# Gripping the strands of CcmA

How does a small protein hold a surface where acidic side chains, exposed backbone and greasy patches lie side by side? It must satisfy polar groups while covering hydrophobic ones. That is the problem this site on the bacterial cell shape determination protein CcmA poses for a 72-residue minibinder. All structures and binding effects here are computed, not measured.

Target sequence: MNEEETEEDLSIPEETYETAAAPAAASKIDTSIFEENKKMSEEIEFDINDGPATDESSVITQGMTITGDITSEGSLDVIGTIQGNIAIRGKLTISGTINGDSKAGEIFADSAKITGEVCSSGSVKIGQASVILGNVSGTSAVIAGAVKGDIDVHGPVILDTSAIVMGDIKSKSVQINNGAVIEGHCSQCYADVSPTSFFQELKE

Starting binder: SPSRSRTVSVYRDDDDPNTFRFSITRNGRDVLAFRMKGEQALRNADGLRQLLAPYIGDKADEIVEFIRARLQ

In silico complex, binder last:
Amino acid sequence: MNEEETEEDLSIPEETYETAAAPAAASKIDTSIFEENKKMSEEIEFDINDGPATDESSVITQGMTITGDITSEGSLDVIGTIQGNIAIRGKLTISGTINGDSKAGEIFADSAKITGEVCSSGSVKIGQASVILGNVSGTSAVIAGAVKGDIDVHGPVILDTSAIVMGDIKSKSVQINNGAVIEGHCSQCYADVSPTSFFQELKE
Amino acid sequence: SPSRSRTVSVYRDDDDPNTFRFSITRNGRDVLAFRMKGEQALRNADGLRQLLAPYIGDKADEIVEFIRARLQ
Repeated sequence: MNEEETEEDLSIPEETYETAAAPAAASKIDTSIFEENKKMSEEIEFDINDGPATDESSVITQGMTITGDITSEGSLDVIGTIQGNIAIRGKLTISGTINGDSKAGEIFADSAKITGEVCSSGSVKIGQASVILGNVSGTSAVIAGAVKGDIDVHGPVILDTSAIVMGDIKSKSVQINNGAVIEGHCSQCYADVSPTSFFQELKE
Repeated sequence: SPSRSRTVSVYRDDDDPNTFRFSITRNGRDVLAFRMKGEQALRNADGLRQLLAPYIGDKADEIVEFIRARLQ
């Protein structure tokens, strides 16, 4: 008989098996402990002690869907779908779909579909095939795609030839290239010259 | 030199048992955090690996297997 037990192994008769019949206390396996251990294994956790993370740049590939907020200290390239809010310290490049608000140091939308606010602490570039349903803000913007919402840029805004904008534009300067289409009000309210003040000073 | 250690945690969402939460922190701050349905994670395991690899390298494979074991 194999000293080693294999409690289910009928081919190795361990004669004394109270085995089977091992003392009830000794052979008793508490399934509640087993169930609790299974619950406790519902989380995986690592500590990674590698050298400096010098390039935190990630891609959300086509076919991926992220539900909820995504935050990153690096840059992110979104080809897939995000249903939730994005907060990126670096550059956010989008060619997929976003349903939620986006915040980044720099935003480039190329063939993107975005429903929500687009907020850059720096530049925003919206390529020709992109569609934004929401407000756009930043310190500069070049728009060749479609935006339905208000544009609030503390700096220059360029509406390129293919741009379609439905909403109001607030900027320091605005350039509208031949072919761009606008339905809304443009105000260069961040310019150094105040038309209102200029004409008010012409009164007594 | 500052600590480069990162803690990675993956677990089921409290409100949707088919959704997993992913959290990567460094020095107590979120470096990457998101949620993803487990079936979508398995269907696009290569994409999940590419998303996580800059932070955890080959450990991404262990996360895929963790999710697979829990979806039956």

Binder strand 1 pairs with target I44–I48, and strand 3 with target T67–E73. Binder helices 2 and 3 cover the target's hydrophobic side chains. Replacements are always in the binder.

## The surface from target S57 to M64

Q: P54, in binder helix 2, only grazes target S57 and S58. What does P54->Q do?

A: It is predicted to diminish binding. Glutamine hydrogen-bonds to target S58, but the pose shifts, and binder L51 and Y55 lose hydrogen bonds. The gain probably cannot pay for the rearrangement. The starting binder remains the best design so far.

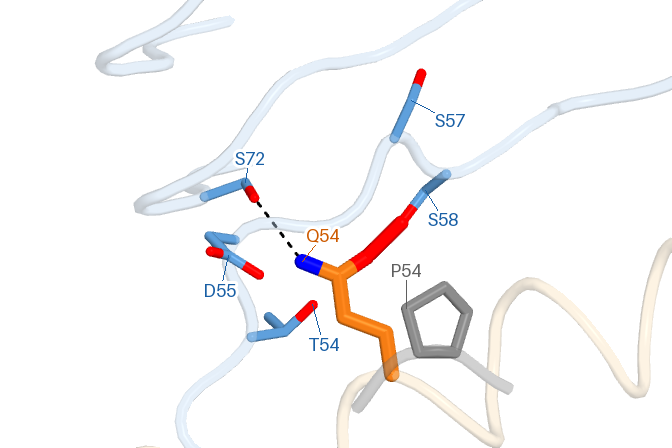
P54->Q near target S57 and S58, with the old side chain gray, the new one orange and target residues blue. Dashes in these pictures mark polar contacts in a single prediction; the description keeps to bonds found in a majority of the models.

Q: Binder loop residue N44 rests on target M64. How does N44->F fare?

A: Predicted binding is greatly diminished, so we keep asparagine. No reliable pose emerges; perhaps the ring is too bulky for this loop.

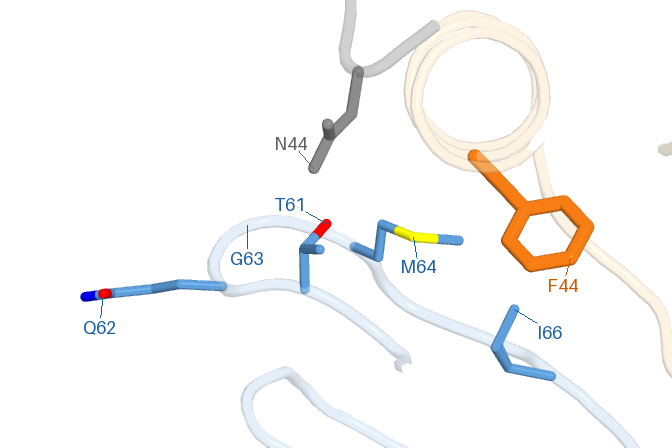
N44->F laid onto the earlier pose, near target G63 and M64.

## The paired strands

Q: R26, in binder strand 2, brushes target A53, while F34, in strand 3, packs against target I66 and I70. What about R26->G with F34->Y?

A: The pair is predicted to diminish binding and is dropped. The pose is uncertain. Glycine could loosen the strand, or tyrosine could bury a hydroxyl among isoleucines.

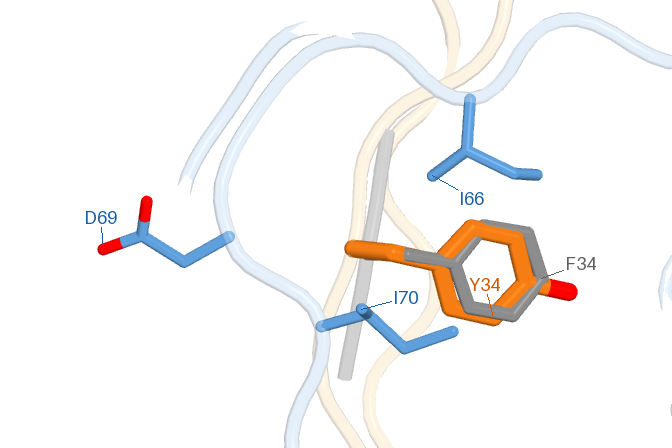
F34->Y laid onto the earlier pose, near target I66 and I70.

Q: Binder V10 pairs with and packs against target I44, and binder A33 pairs with target T71. What follows from V10->I with A33->L?

A: Modelled binding diminishes, and neither stays. I10 preserves valine's contacts, but L33 loses the backbone bond and binder F34 leaves target I70. Disturbed pairing along strand 3 is a plausible cause.

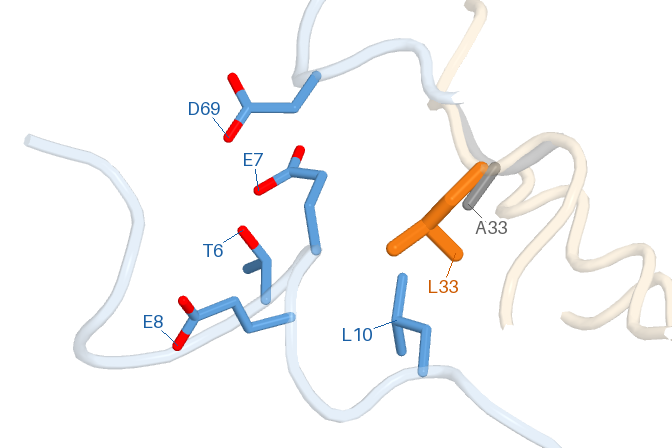
A33->L with the old binder laid onto the new pose, near target E7, E8 and D69.

Q: V31, in binder strand 3, makes a backbone bond with target E73. What does V31->L bring?

A: It is predicted to boost binding, giving a new best design so far. L31 keeps that bond, adds one to target S72 and packs against target D55, with which binder R26 now forms a salt bridge. The longer side chain seems to seat this end of the strand better.

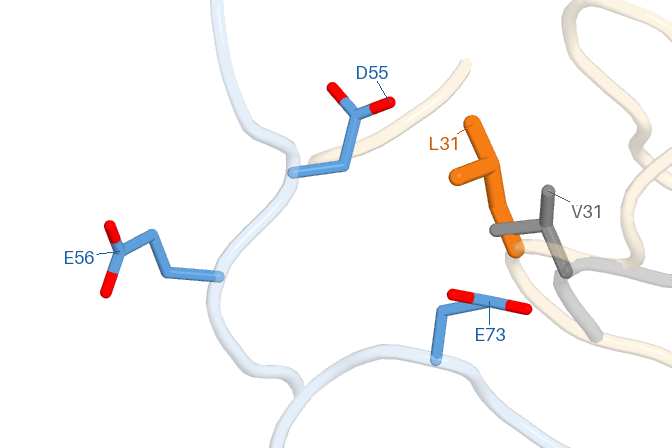
V31->L near target D55, E56 and E73.

Q: Binder Y11, in strand 1, lies against target E43, and M36, in strand 3, against target M64 and I66. What happens with Y11->R and M36->N?

A: Together they boost predicted binding, and both are carried forward. R11 still touches target E43, whose charge should suit it. N36 stays against target I66 and hydrogen-bonds to the backbone of target T65 and T67, as an amide can and methionine cannot. Either replacement could be responsible.

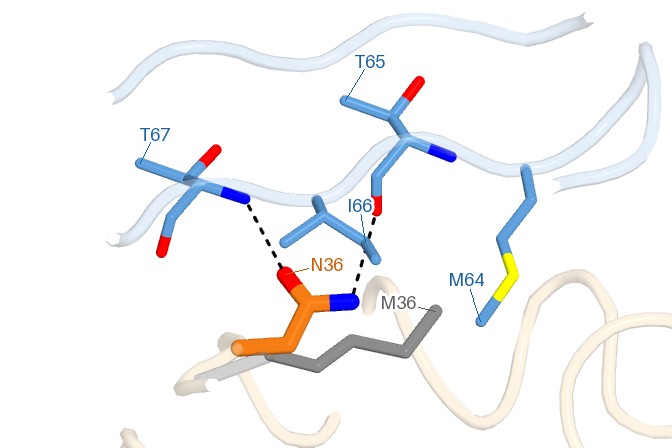
M36->N beside target M64, T65, I66 and T67.

## The helices and neighbouring strands

Q: Binder P54 now just skims target S57. How does P54->Q behave in this setting?

A: Again it is predicted to diminish binding, so proline stays. Q54 bonds to the backbone of target V59, while binder V8 and V10 lose packing on target F46 and I44. Proline may help position the binder despite touching little.

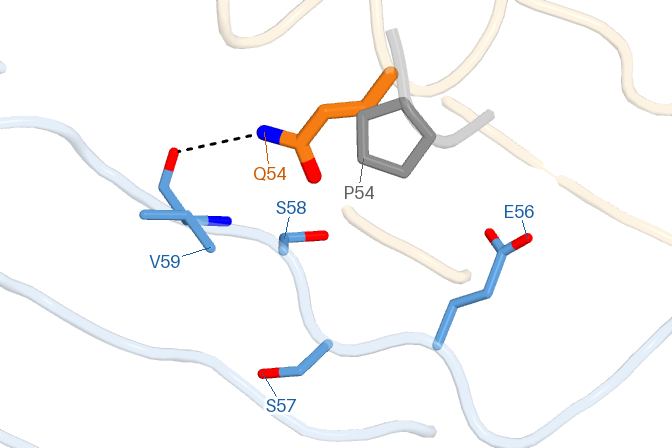
P54->Q near target S57, S58 and V59.

Q: Q40, in binder helix 1, touches target T65 and hydrogen-bonds to T67. K59, in binder helix 3, lies on target F46 and I48. What of Q40->T with K59->F?

A: Predicted binding is essentially unchanged, and the pair is not adopted. T40 keeps the packing but loses the bond. F59 covers the same residues as lysine, whose long carbon chain may already suffice.

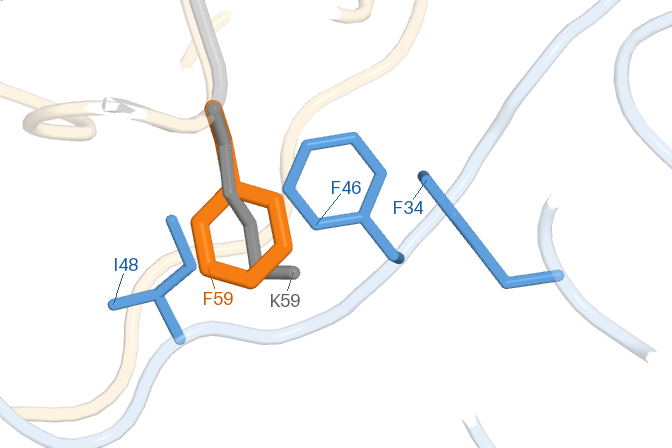
K59->F with the old binder laid onto the new pose, near target F46 and I48.

Q: Binder R26 grazes target A53, and binder N36 bonds to the backbone of target T65 and T67. What do R26->I and N36->T do?

A: They are predicted to diminish binding sharply and are discarded. I26 hardly reaches target D55. T36 retains the bond to target T65, but both it and binder Q40 lose T67. Threonine may be too short, though the loss of arginine could also matter.

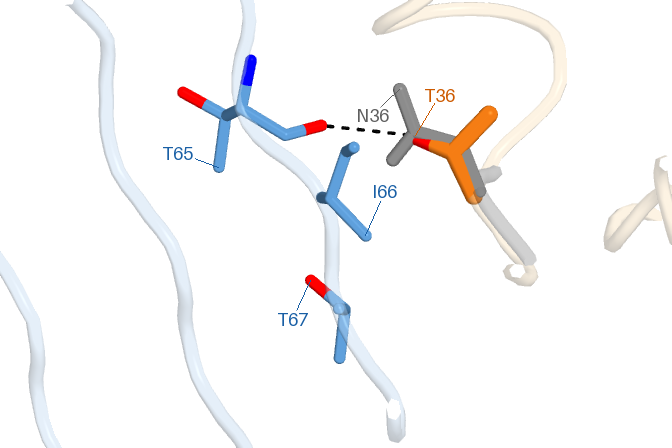
N36->T with the old binder laid onto the new pose, near target T65, I66 and T67.

Q: In binder helix 2, Q50 brushes target T61, and L51 packs against target S58, I60 and M64. How about Q50->N with L51->I?

A: Computed binding is much diminished, so both are set aside. N50 settles against target T61, while I51 keeps I60 and M64 but loses S58. Isoleucine branches next to the backbone, which may suit this helix poorly.

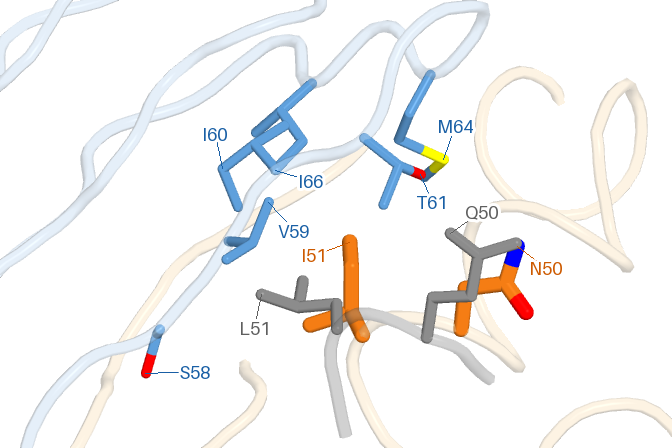
L51->I and Q50->N near target S58, I60, T61 and M64.

## Strand edges and the hydrophobic patches

Q: Binder L32 lightly touches target S58 and I70–S72, and binder A33 pairs with target T71. What comes of L32->R with A33->I?

A: The prediction is for greatly diminished binding, and neither is kept. There is no trustworthy pose to inspect. A charge near target I70 or extra bulk at binder position 33 might upset the pairing.

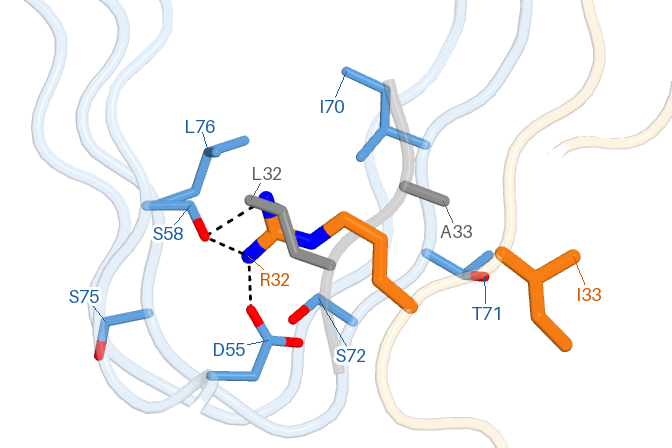
L32->R and A33->I near target I70, T71 and S72.

Q: In binder helix 2, Q50 skims target T61, and I56 packs against target F46 and I48. What about Q50->H with I56->R?

A: Modelled binding stays about level, and the best design so far stands. H50 rests on target T61. R56 keeps isoleucine's contacts and bonds to the backbone of target D47, but binder R12 loses its bonds to target E42. Gains and losses appear to cancel.

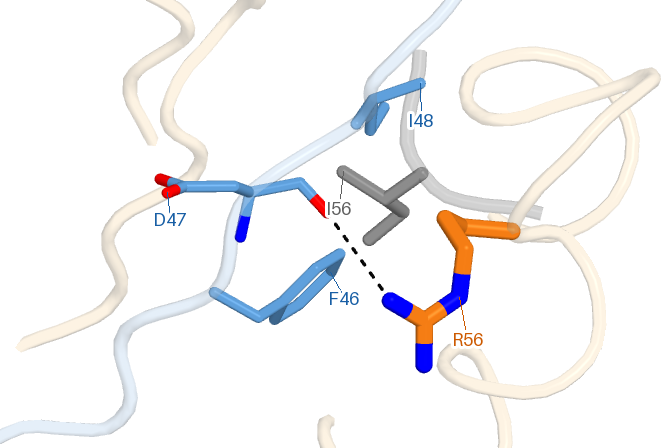
I56->R with the old binder laid onto the new pose, near target F46, D47 and I48.

Q: Binder V8 pairs with and packs against target F46. G47, in binder helix 2, barely reaches target T61 and M64. What do V8->N and G47->R produce?

A: They are predicted to diminish binding substantially and are dropped. N8 keeps valine's contacts, and R47 touches target M64 and bonds to the backbone of Q62. However, binder R6 and T7 lose their bonds to target I48 and D47. Either an amide beside the aromatic ring or arginine's bulk could unsettle strand 1.

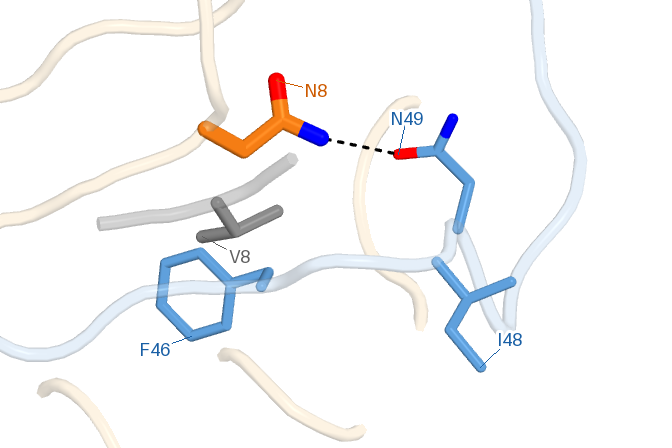
V8->N near target F46, I48 and N49.

## Helix 2 against target M64

Q: Binder L48 packs against target M64. What does L48->Y do?

A: It greatly diminishes predicted binding, so leucine remains. Y48 still touches target M64, while binder V8 loses target F46 and binder S9 its bond to target E43. The local contacts do not explain so large an effect.

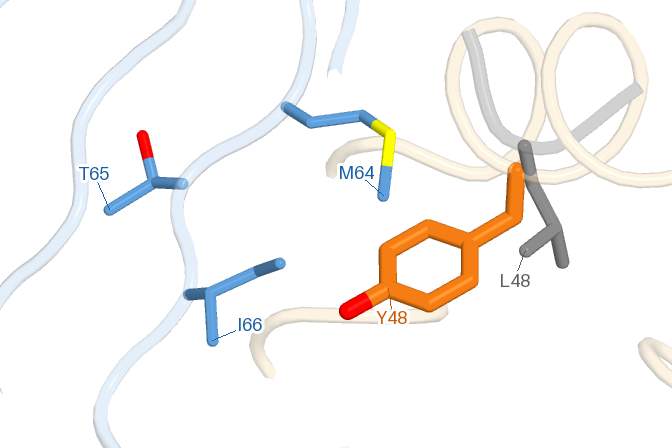
L48->Y near target M64, T65 and I66.

Q: Binder L51 covers target S58, I60 and M64. How does L51->D fare?

A: Binding is predicted to diminish, and aspartate is not retained. D51 hydrogen-bonds to target T61 and still touches I60 and M64 but, like isoleucine, loses S58. Leucine's shape probably fits better, and burying a charge is costly.

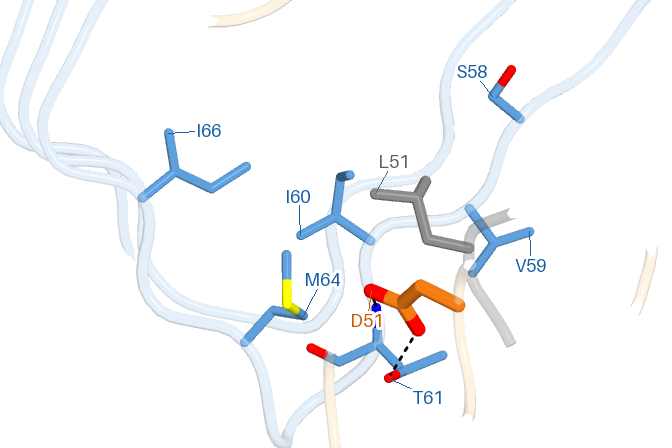
L51->D near target S58, I60, T61 and M64.

## Around target E73 and F46

Q: R29, in binder strand 3, touches target E73 near the like-charged R89. I63, in binder helix 3, packs against target F46. What follows from R29->M with I63->E?

A: Predicted binding is strongly diminished, and both are discarded. With no dependable pose, we can only suspect the acid placed against target F46 or the positive charge removed beside target E73.

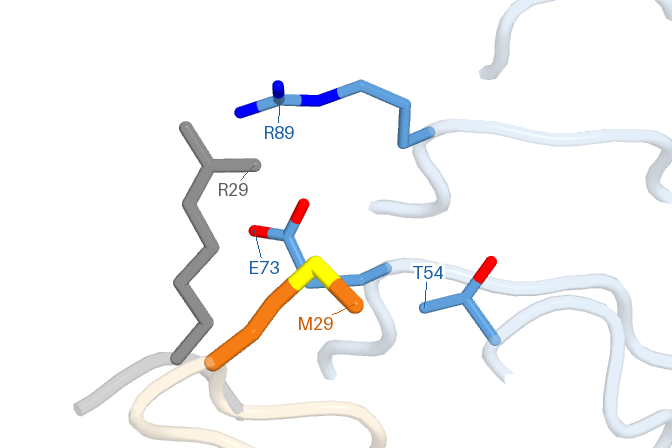
R29->M laid onto the earlier pose, near target E73 and R89.

Q: Binder V8 pairs with and lies against target F46, and binder D30 makes a backbone bond with target E73. What about V8->I with D30->N?

A: The pair is predicted to boost binding and is kept. I8 preserves valine's contacts. N30 bonds more extensively with target E73 and also to T71. Removing a negative charge beside a glutamate plausibly helps, although isoleucine may contribute too.

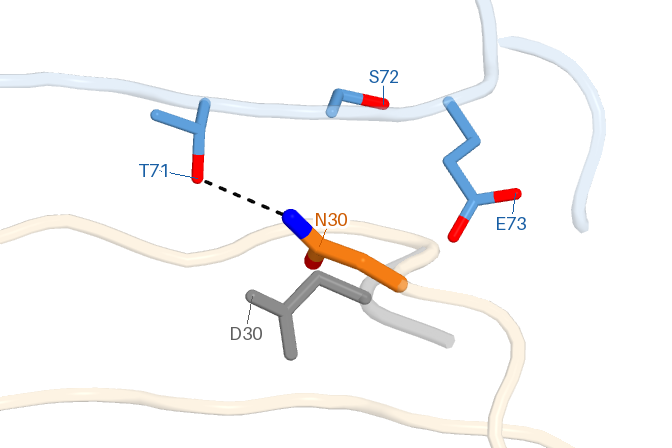
D30->N near target T71, S72 and E73.

## What this site asks of a binder

The best design overall carries V8->I, Y11->R, D30->N, V31->L and M36->N. It has a confidently modelled interface and is predicted to bind far better than the starting binder.

Final binder: SPSRSRTISVRRDDDDPNTFRFSITRNGRNLLAFRNKGEQALRNADGLRQLLAPYIGDKADEIVEFIRARLQ

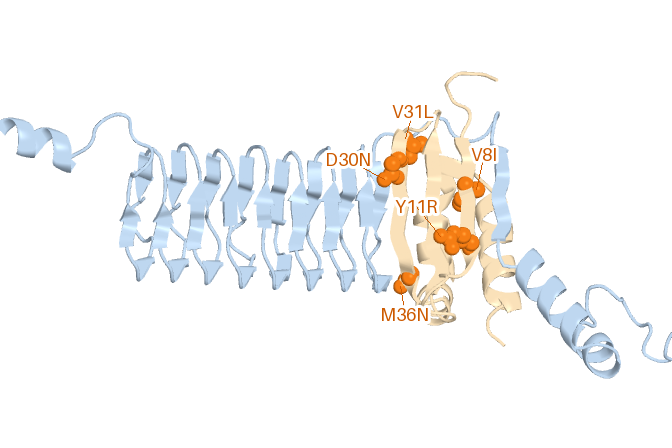
The final complex, target pale blue and binder pale orange, with side chains that differ from the start as orange spheres.

The predictions favor intact backbone pairing along both binder strands, with hydrophobic I8, V10 and I63 against target F46 and I44, F34 against target I66 and I70, and L48 and L51 over target M64. They favor leucine at binder position 31 and proline at 54. With less certainty, because these positions changed in pairs, they favor asparagine at 30 and 36 for hydrogen bonding, arginine at 11 and 29 beside target glutamates, and a small residue at 33.

They disfavor aromatic rings at binder positions 44 and 48, aspartate at 51, and probably polar groups at 8 and 63. A new hydrogen bond alone is no reason to expect tighter binding, especially when contacts elsewhere are lost.